A helical minibinder for the Cetobacterium 10 kDa chaperonin

The target is the 10 kDa chaperonin from Cetobacterium, or a domain of it: MKIKPIGKRVLVKTINLEEKTSTGIILIQNNEEKNYRIGEIISLSTDSEVNSLFSINDKVIFSKKSGVKINDSSKEQILLNLEEIFGIIEE

The starting design is a 65-residue minibinder: SEKTKEKFIKRFFEFREMVMKENKKELEKLKKNDPKKYEEKVKKLFQEALKLLLVILRRLKKANS

The two are predicted to dock like this:
């Protein structure tokens, strides 16, 4: 089932971001002890503001308590409002 | 827009506060035991959070040009 966000929303899948270099982002991990999560955008609404800021495959960081969780049997997906996103992670 | 920029600046501070709170125990220990490493860690946490904000501000600037 594919979900298309509407309004100021994006759909992400949760990911683990591993440090690849000695200078990588060390404060960012997707685990139970942190109050934030990292997701990879898999779908965007047609909203112009959303599309000006985000693209498919962007990695975003957001509060663990934010968003609507869409758990099926295989993957955790989270529907986020633009206002629930703290920032974008660029490599 | 200016309102969008202000919202993300506010979120930067909210994120920074959350990160400082999560690291509170470790930071208090470092502050007592090794103040130099404490300051380095605080600076690094700030710089990492700032990187997130700067990406958004750059994209907002591009959208407005």
């Amino acid at each position: 089932m594919k979900i298309k966000p509407i309004g100021k929303r994006v759909l992400v899948k949760t990911i683990n971001l591993e440090e690849k270099t000695s200078t990588g982002i060390i404060l960012i991990q997707n685990n139970e002890e942190k109050n934030y999560r990292i997701g990879e955008i898999i779908s965007l609404s047609t909203d112009s503001e959303v599309n000006s800021l985000f693209s498919i495959n962007d990695k975003v960081i957001f509060s663990k308590k934010s968003g609507v969780k869409i758990n099926d049997s295989s993957k955790e997906q989270i529907l986020l409002n633009l206002e629930e996103i703290f920032g974008i992670i660029e490599e | 827009s200016e309102k969008t920029k202000e919202k993300f600046i506010k979120r930067f501070f909210e994120f920074r506060e959350m990160v400082m709170k999560e690291n509170k125990k470790e930071l208090e220990k470092l502050k007592k035991n090794d103040p130099k490493k404490y300051e380095e860690k605080v600076k690094k946490l700030f710089q990492e959070a700032l990187k997130l904000l700067l990406v958004i501000l750059r994209r907002l600037k591009k959208a407005n040009s």

The site combines hydrophobic target strand residues, including Ile61, Phe86 and Ile88, with polar groups such as Asn35, Asp58, Glu83 and Glu90. The binder lays two helices across it. All structures and binding effects described here are computed predictions, not laboratory measurements.

Trial 1 introduces Met18→Ser in the binder's first helix and Ala63→Ser in its second. Met18 rests against target Asn35, Tyr36 and Phe86, while Ala63 only grazes target Ser52. Set against the starting design, the variant's predicted binding is far inferior. No reliable bound arrangement emerges. Losing methionine's nonpolar bulk is a plausible cause, though the mutations are not separated.

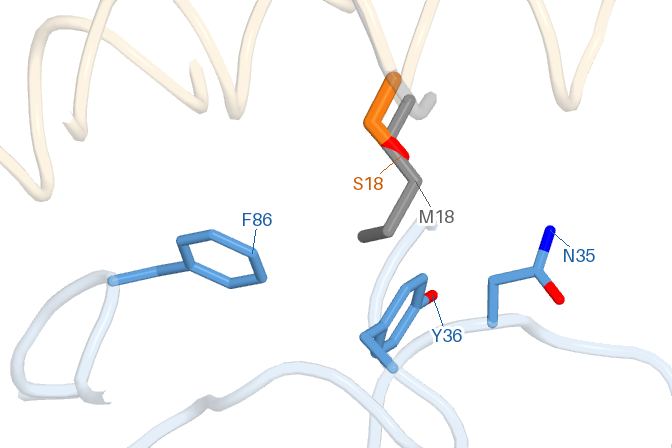
Met18→Ser overlaid on the earlier pose, with the old side chain gray, the new one orange, and target Asn35, Tyr36 and Phe86 blue. Dashes in these pictures mark polar contacts in a single prediction; the text counts only contacts that most of the models share.

Trial 2 combines Arg11→Lys, Glu22→Phe, Glu48→Arg and Leu52→Ile. Arg11 and Glu22 hydrogen-bond to target Glu83 and Asn35, respectively. On the second helix, Glu48 touches target Ile25 and Leu27, and Leu52 meets target Ile61, Gly87 and Ile89. In this model, the mutations appear to leave the binder far worse at binding. Its placement is uncertain, but phenylalanine's inability to make glutamate's hydrogen bonds may contribute.

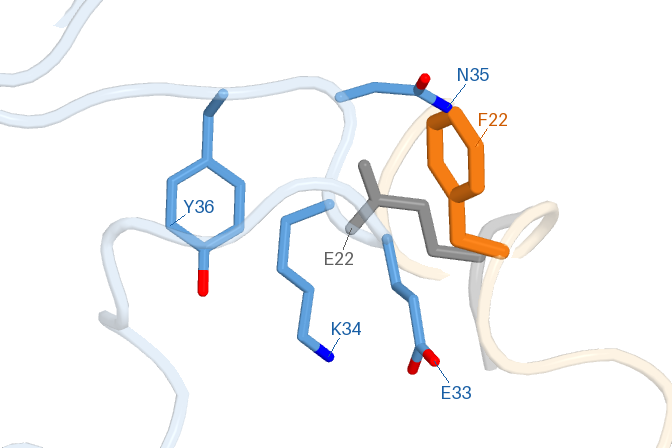
Glu22→Phe overlaid on the earlier pose, near target Lys34, Asn35 and Tyr36.

Trial 3 pairs Met18→Ile, beside target Asn35, Tyr36 and Phe86, with Val55→Thr, where valine touches target Ile88 and Glu90. After these mutations, the binder is predicted to hold on more loosely than the starting design. Ile18 lacks the Tyr36 contact, and Thr55 adds a hydrogen bond to Glu90. Contacts with target Ile26 and Leu27 also disappear, so lost packing may outweigh the new bond.

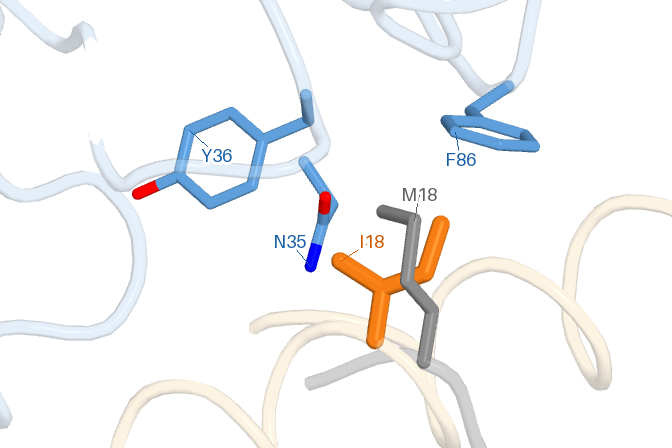
Met18→Ile beside target Asn35, Tyr36 and Phe86.

Trial 4 makes Arg11→Ile, Met18→Ser, Val55→Trp and Ala63→Leu. The original residues meet the target at Glu83, around Phe86, at Ile88 and Glu90, and faintly at Ser52, respectively. Compared with the start, computed binding is far inferior, and no dependable complex forms. A lost hydrogen bond, reduced packing and crowding by tryptophan are all possible causes.

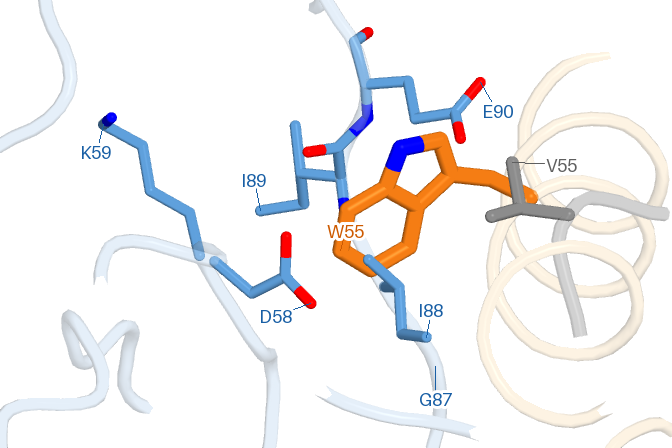
Val55→Trp overlaid on the earlier pose, near target Ile88, Ile89 and Glu90.

Trial 5 alters the second helix with Lys44→Ser, Val55→Leu, Ile56→His and Arg59→Lys. Lys44 touches target Ile26, and Val55 and Ile56 both contact target Ile88. Arg59 forms salt bridges with target Asp58 and Glu90 and hydrogen-bonds to the backbone of target Leu53. The modelled binder appears far worse at binding and cannot be placed with confidence. Lysine may not reach all of arginine's partners, and histidine may suit the nonpolar patch poorly.

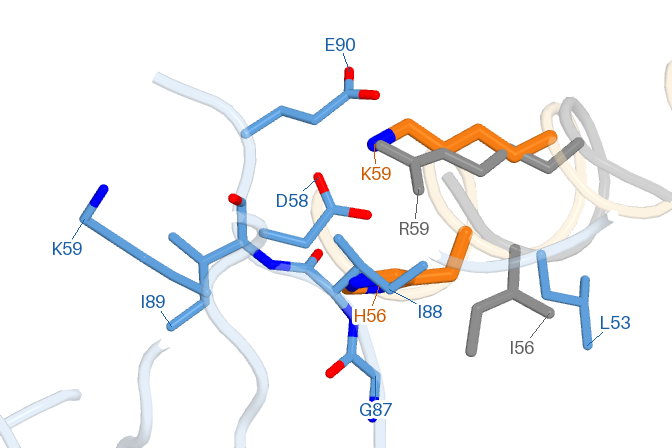
Arg59→Lys and Ile56→His overlaid on the earlier pose, near target Leu53, Asp58, Ile88 and Glu90.

Trial 6 brings Phe8→Ile, Glu22→Asp, Ile56→Leu and Arg58→Lys. Phe8 lies against target Leu53 and Leu82, Glu22 bonds to target Asn35, Ile56 covers target Gly87 and Ile88, and Arg58 pairs with target Glu90. The variant is expected to hold on about as tightly as the start, which remains the best design so far. Ile8 and Lys58 make no persistent contact, Asp22 preserves the hydrogen bonds, and Leu56 also reaches target Phe54. Gains and losses may cancel.

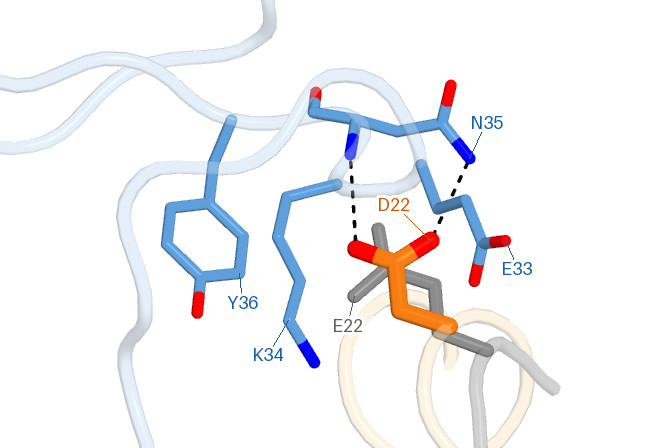
Glu22→Asp beside target Lys34, Asn35 and Tyr36.

Trial 7 makes the single mutation Leu52→Pro, where leucine lies against target Ile61, Gly87 and Ile89. Set against the start, its predicted binding is superior, and it becomes the best design so far. Pro52 touches target Ile61, Gly87 and Ile88, and its backbone hydrogen-bonds to that of Ile88, while a few contacts elsewhere rearrange. Proline usually strains a helix, but here a compact side chain may let the binder's carbonyl approach the target strand.

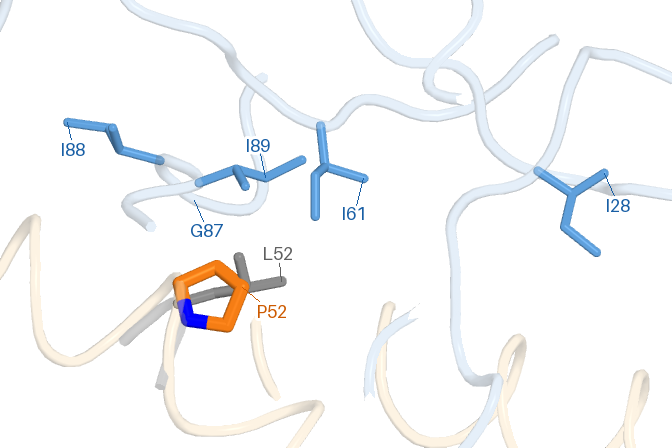
Leu52→Pro beside target Ile61, Gly87, Ile88 and Ile89.

Trial 8 adds Phe15→Leu and Glu22→Asp in the first helix. Phe15 contacts target Ile25, Tyr36, Ile61 and Phe86, while Glu22 touches target Lys34 and bonds to Asn35. In this model, the pair appears to leave the binder better at binding, and both are carried forward. Leu15 retains only Ile61 and Phe86. Asp22 keeps the hydrogen bonds and restores packing against Asn35 that was lost with the proline mutation. Smaller side chains may seat the helix more comfortably, although neither can be credited alone.

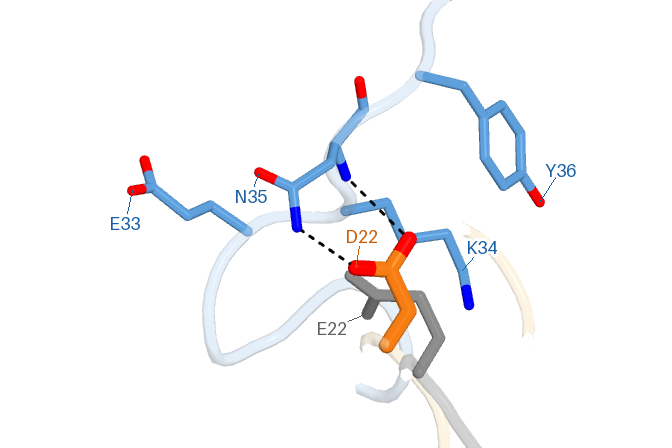
Glu22→Asp with target Glu33, Lys34, Asn35 and Tyr36.

Trial 9 combines Met18→Ile, Pro52→Ala, Val55→Thr and Ile56→Val. Met18 now touches target Ser63 as well as Asn35, Tyr36 and Phe86. The other three line the target from Gly87 to Glu90, with Pro52 also reaching target Ile61 and Ile56 target Phe54. The variant is predicted to hold on more loosely than the best design so far. Ala52 keeps the backbone hydrogen bond, which therefore does not require proline, and Thr55 bonds to Glu90. The mutated residues give up Ser63, Ile61 and Phe54, however, so thinner packing may contribute.

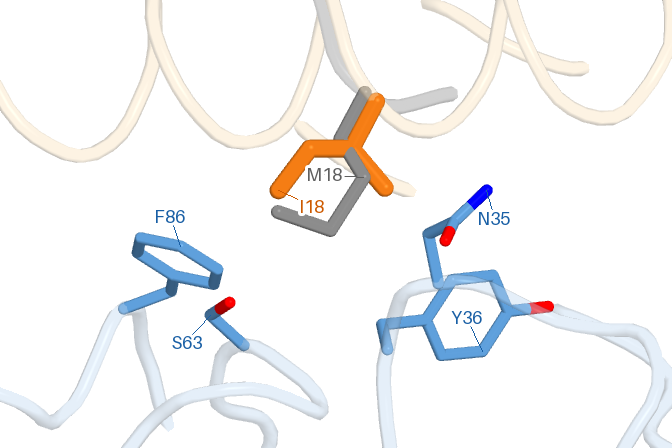
Met18→Ile beside target Asn35, Tyr36, Ser63 and Phe86.

Trial 10 pairs Glu48→Gln with Val55→Thr. Glu48 by now has no lasting target partner, while Val55 still meets target Ile88 and Glu90. Against the best design so far, computed binding is inferior. Gln48 stays unengaged, Thr55 hydrogen-bonds to Glu90, and binder Arg59 loses its salt bridge to that glutamate, possibly a poor exchange.

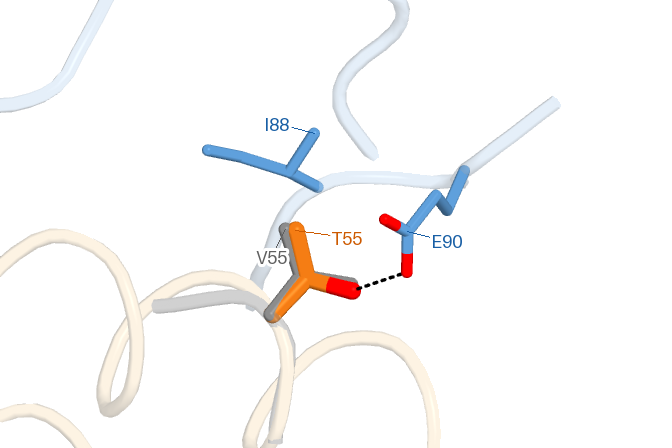
Val55→Thr beside target Ile88 and Glu90.

Trial 11 makes Val55→Thr alone, at the same contact with target Ile88 and Glu90. The mutation appears to leave the modelled binder worse at binding. Again the hydrogen bond forms and the bridge from binder Arg59 disappears, suggesting competition for Glu90. That bridge is not lost in trials 3 and 9, so a more general cost may be placing a hydroxyl beside nonpolar Ile88.

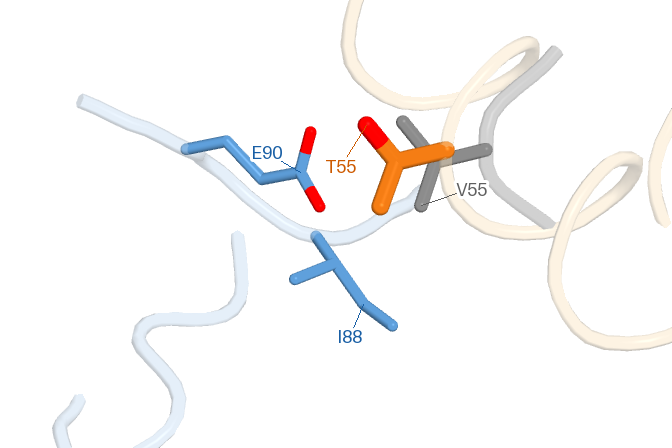
Val55→Thr with target Ile88 and Glu90.

Trial 12 introduces Glu14→Trp and Asp22→Trp. Glu14 only brushes target Phe86, whereas Asp22 bonds to the backbone and side chain of target Asn35. Afterward, the binder is predicted to hold on far more loosely than the best design so far. It shifts position, with Trp22 lying against target Asn35, Tyr36, Ile61 and Phe86 and Trp14 finding no stable partner. The aspartate's hydrogen bonds vanish and binder Leu15 and Met18 lose contacts, suggesting that the added bulk displaces existing packing.

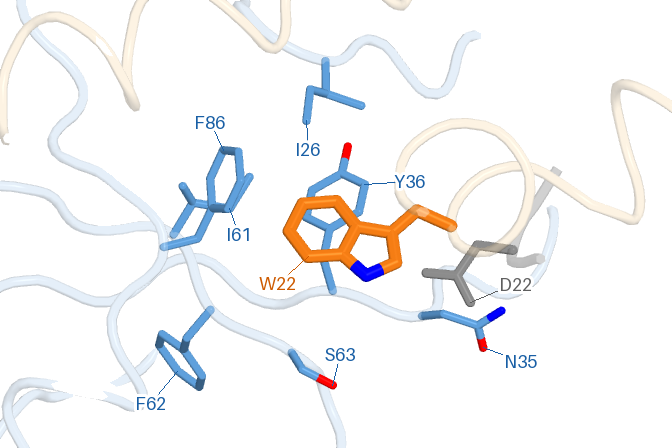
Asp22→Trp with the old binder overlaid on the new pose, near target Asn35, Tyr36, Ile61 and Phe86.

Trial 13 makes Arg11→Glu, Met18→Tyr, Lys51→Trp and Arg59→Lys. Arg11 bonds to target Glu83, Met18 lies against target Tyr36 and Phe86, Lys51 skims target Ile88, and Arg59 bridges target Asp58 and Glu90. Beside the best design so far, predicted binding is far inferior, with no trustworthy complex to inspect. Repulsion between the new glutamate and Glu83 is one possible cause among several.

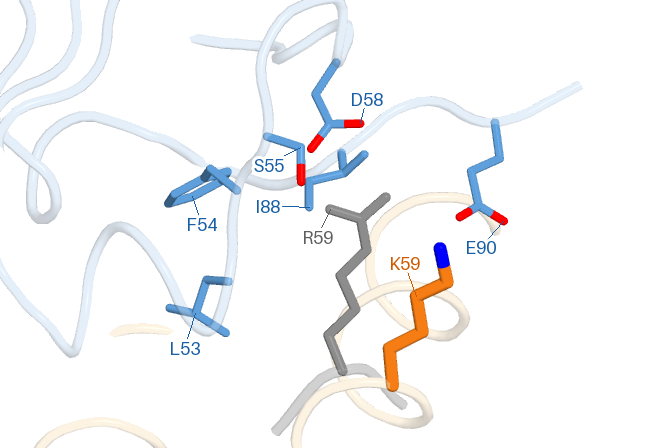
Arg59→Lys overlaid on the earlier pose, near target Leu53, Asp58, Ile88 and Glu90.

Trial 14 combines Leu15→Met, at the contact with target Ile61 and Phe86, and Val55→Arg, at target Ile88 and Glu90. In this model, the binder appears far worse at binding, and its position is unresolved. Although arginine could in principle pair with Glu90, two long, flexible side chains may fit less well than the branched ones they replace.

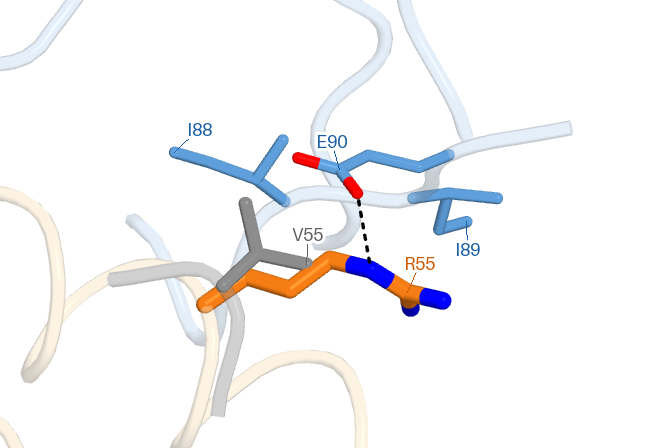
Val55→Arg near target Ile88, Ile89 and Glu90.

Trial 15 introduces Arg11→Pro and Leu15→Ala. Both original residues touch target Phe86, with Arg11 also bonding to target Glu83 and Leu15 meeting target Ile61. The binder is expected to hold on far more loosely than the best design so far, and no convincing arrangement is found. Proline may distort the first helix as well as remove a hydrogen bond, while alanine offers little packing surface.

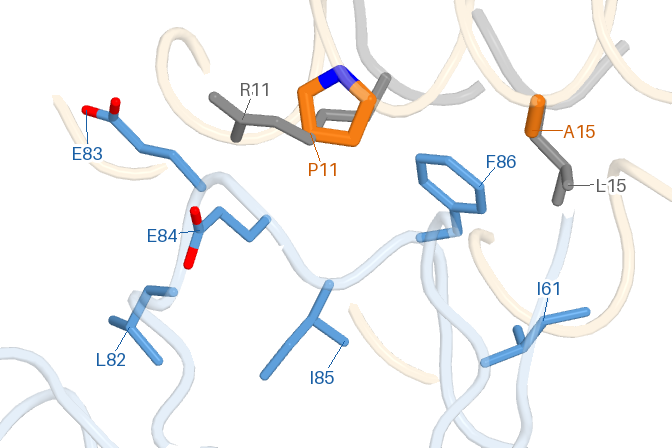
Arg11→Pro and Leu15→Ala near target Ile61, Glu83 and Phe86.

Trial 16 combines Lys7→Met, Arg11→Lys, Met18→Ile and Ile56→Val. Lys7 forms a salt bridge with target Glu83, and Arg11 bonds to that residue's backbone. Met18 touches target Asn35, Tyr36, Ser63 and Phe86, and Ile56 target Phe54, Gly87 and Ile88. Set against the best design so far, predicted binding is superior, and all four are kept. Met7 trades the salt bridge for packing against target Leu82 and Glu83, Lys11 preserves the backbone bond, and Ile18 and Val56 give up Ser63 and Phe54. The new packing may help, but no variant isolates it.

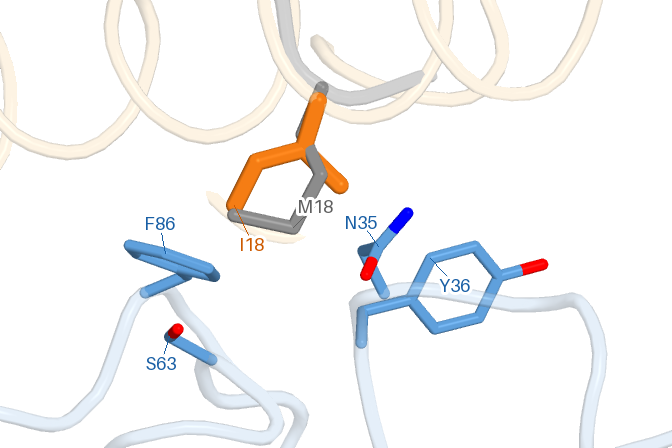
Met18→Ile with target Asn35, Tyr36, Ser63 and Phe86.

The best design overall, predicted to bind far better than the start and with a confidently modelled interface, carries Lys7→Met, Arg11→Lys, Phe15→Leu, Met18→Ile, Glu22→Asp, Leu52→Pro and Ile56→Val: SEKTKEMFIKKFFELREIVMKDNKKELEKLKKNDPKKYEEKVKKLFQEALKPLLVVLRRLKKANS

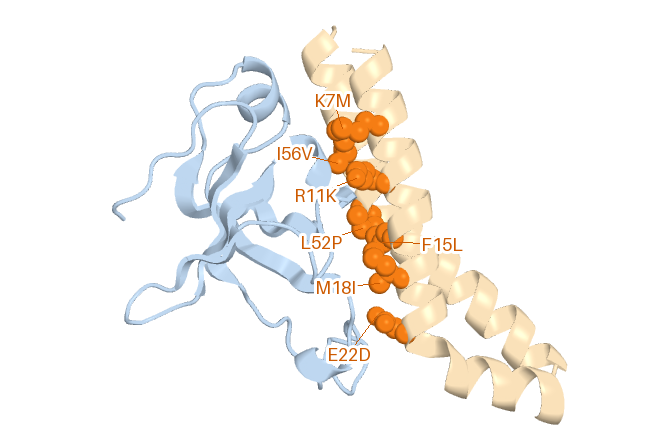
The whole final complex, with the target pale blue, the binder pale orange and side chains that differ from the start as orange spheres.

The predictions favor a nonpolar core of moderate size. On the binder's first helix, Leu15 and Ile18 cover target Tyr36, Ile61 and Phe86, while Met7 and Phe8 meet target Leu82. On the second, compact Pro52, Val55 and Val56 lie along target Gly87 and Ile88. Proline at 52, with its backbone hydrogen bond, is the one gain traced to a single mutation.

Around this core, the favored design has polar anchors: Lys11 for the backbone of target Glu83, Asp22 for target Asn35, and Arg59 for target Asp58 and Glu90. The predictions argue directly against threonine at binder position 55. Less certainly, because these mutations came with others, they discourage aromatic residues at 22, serine at 18, tryptophan or arginine at 55, lysine at 59, and loss of the positive charge at 11.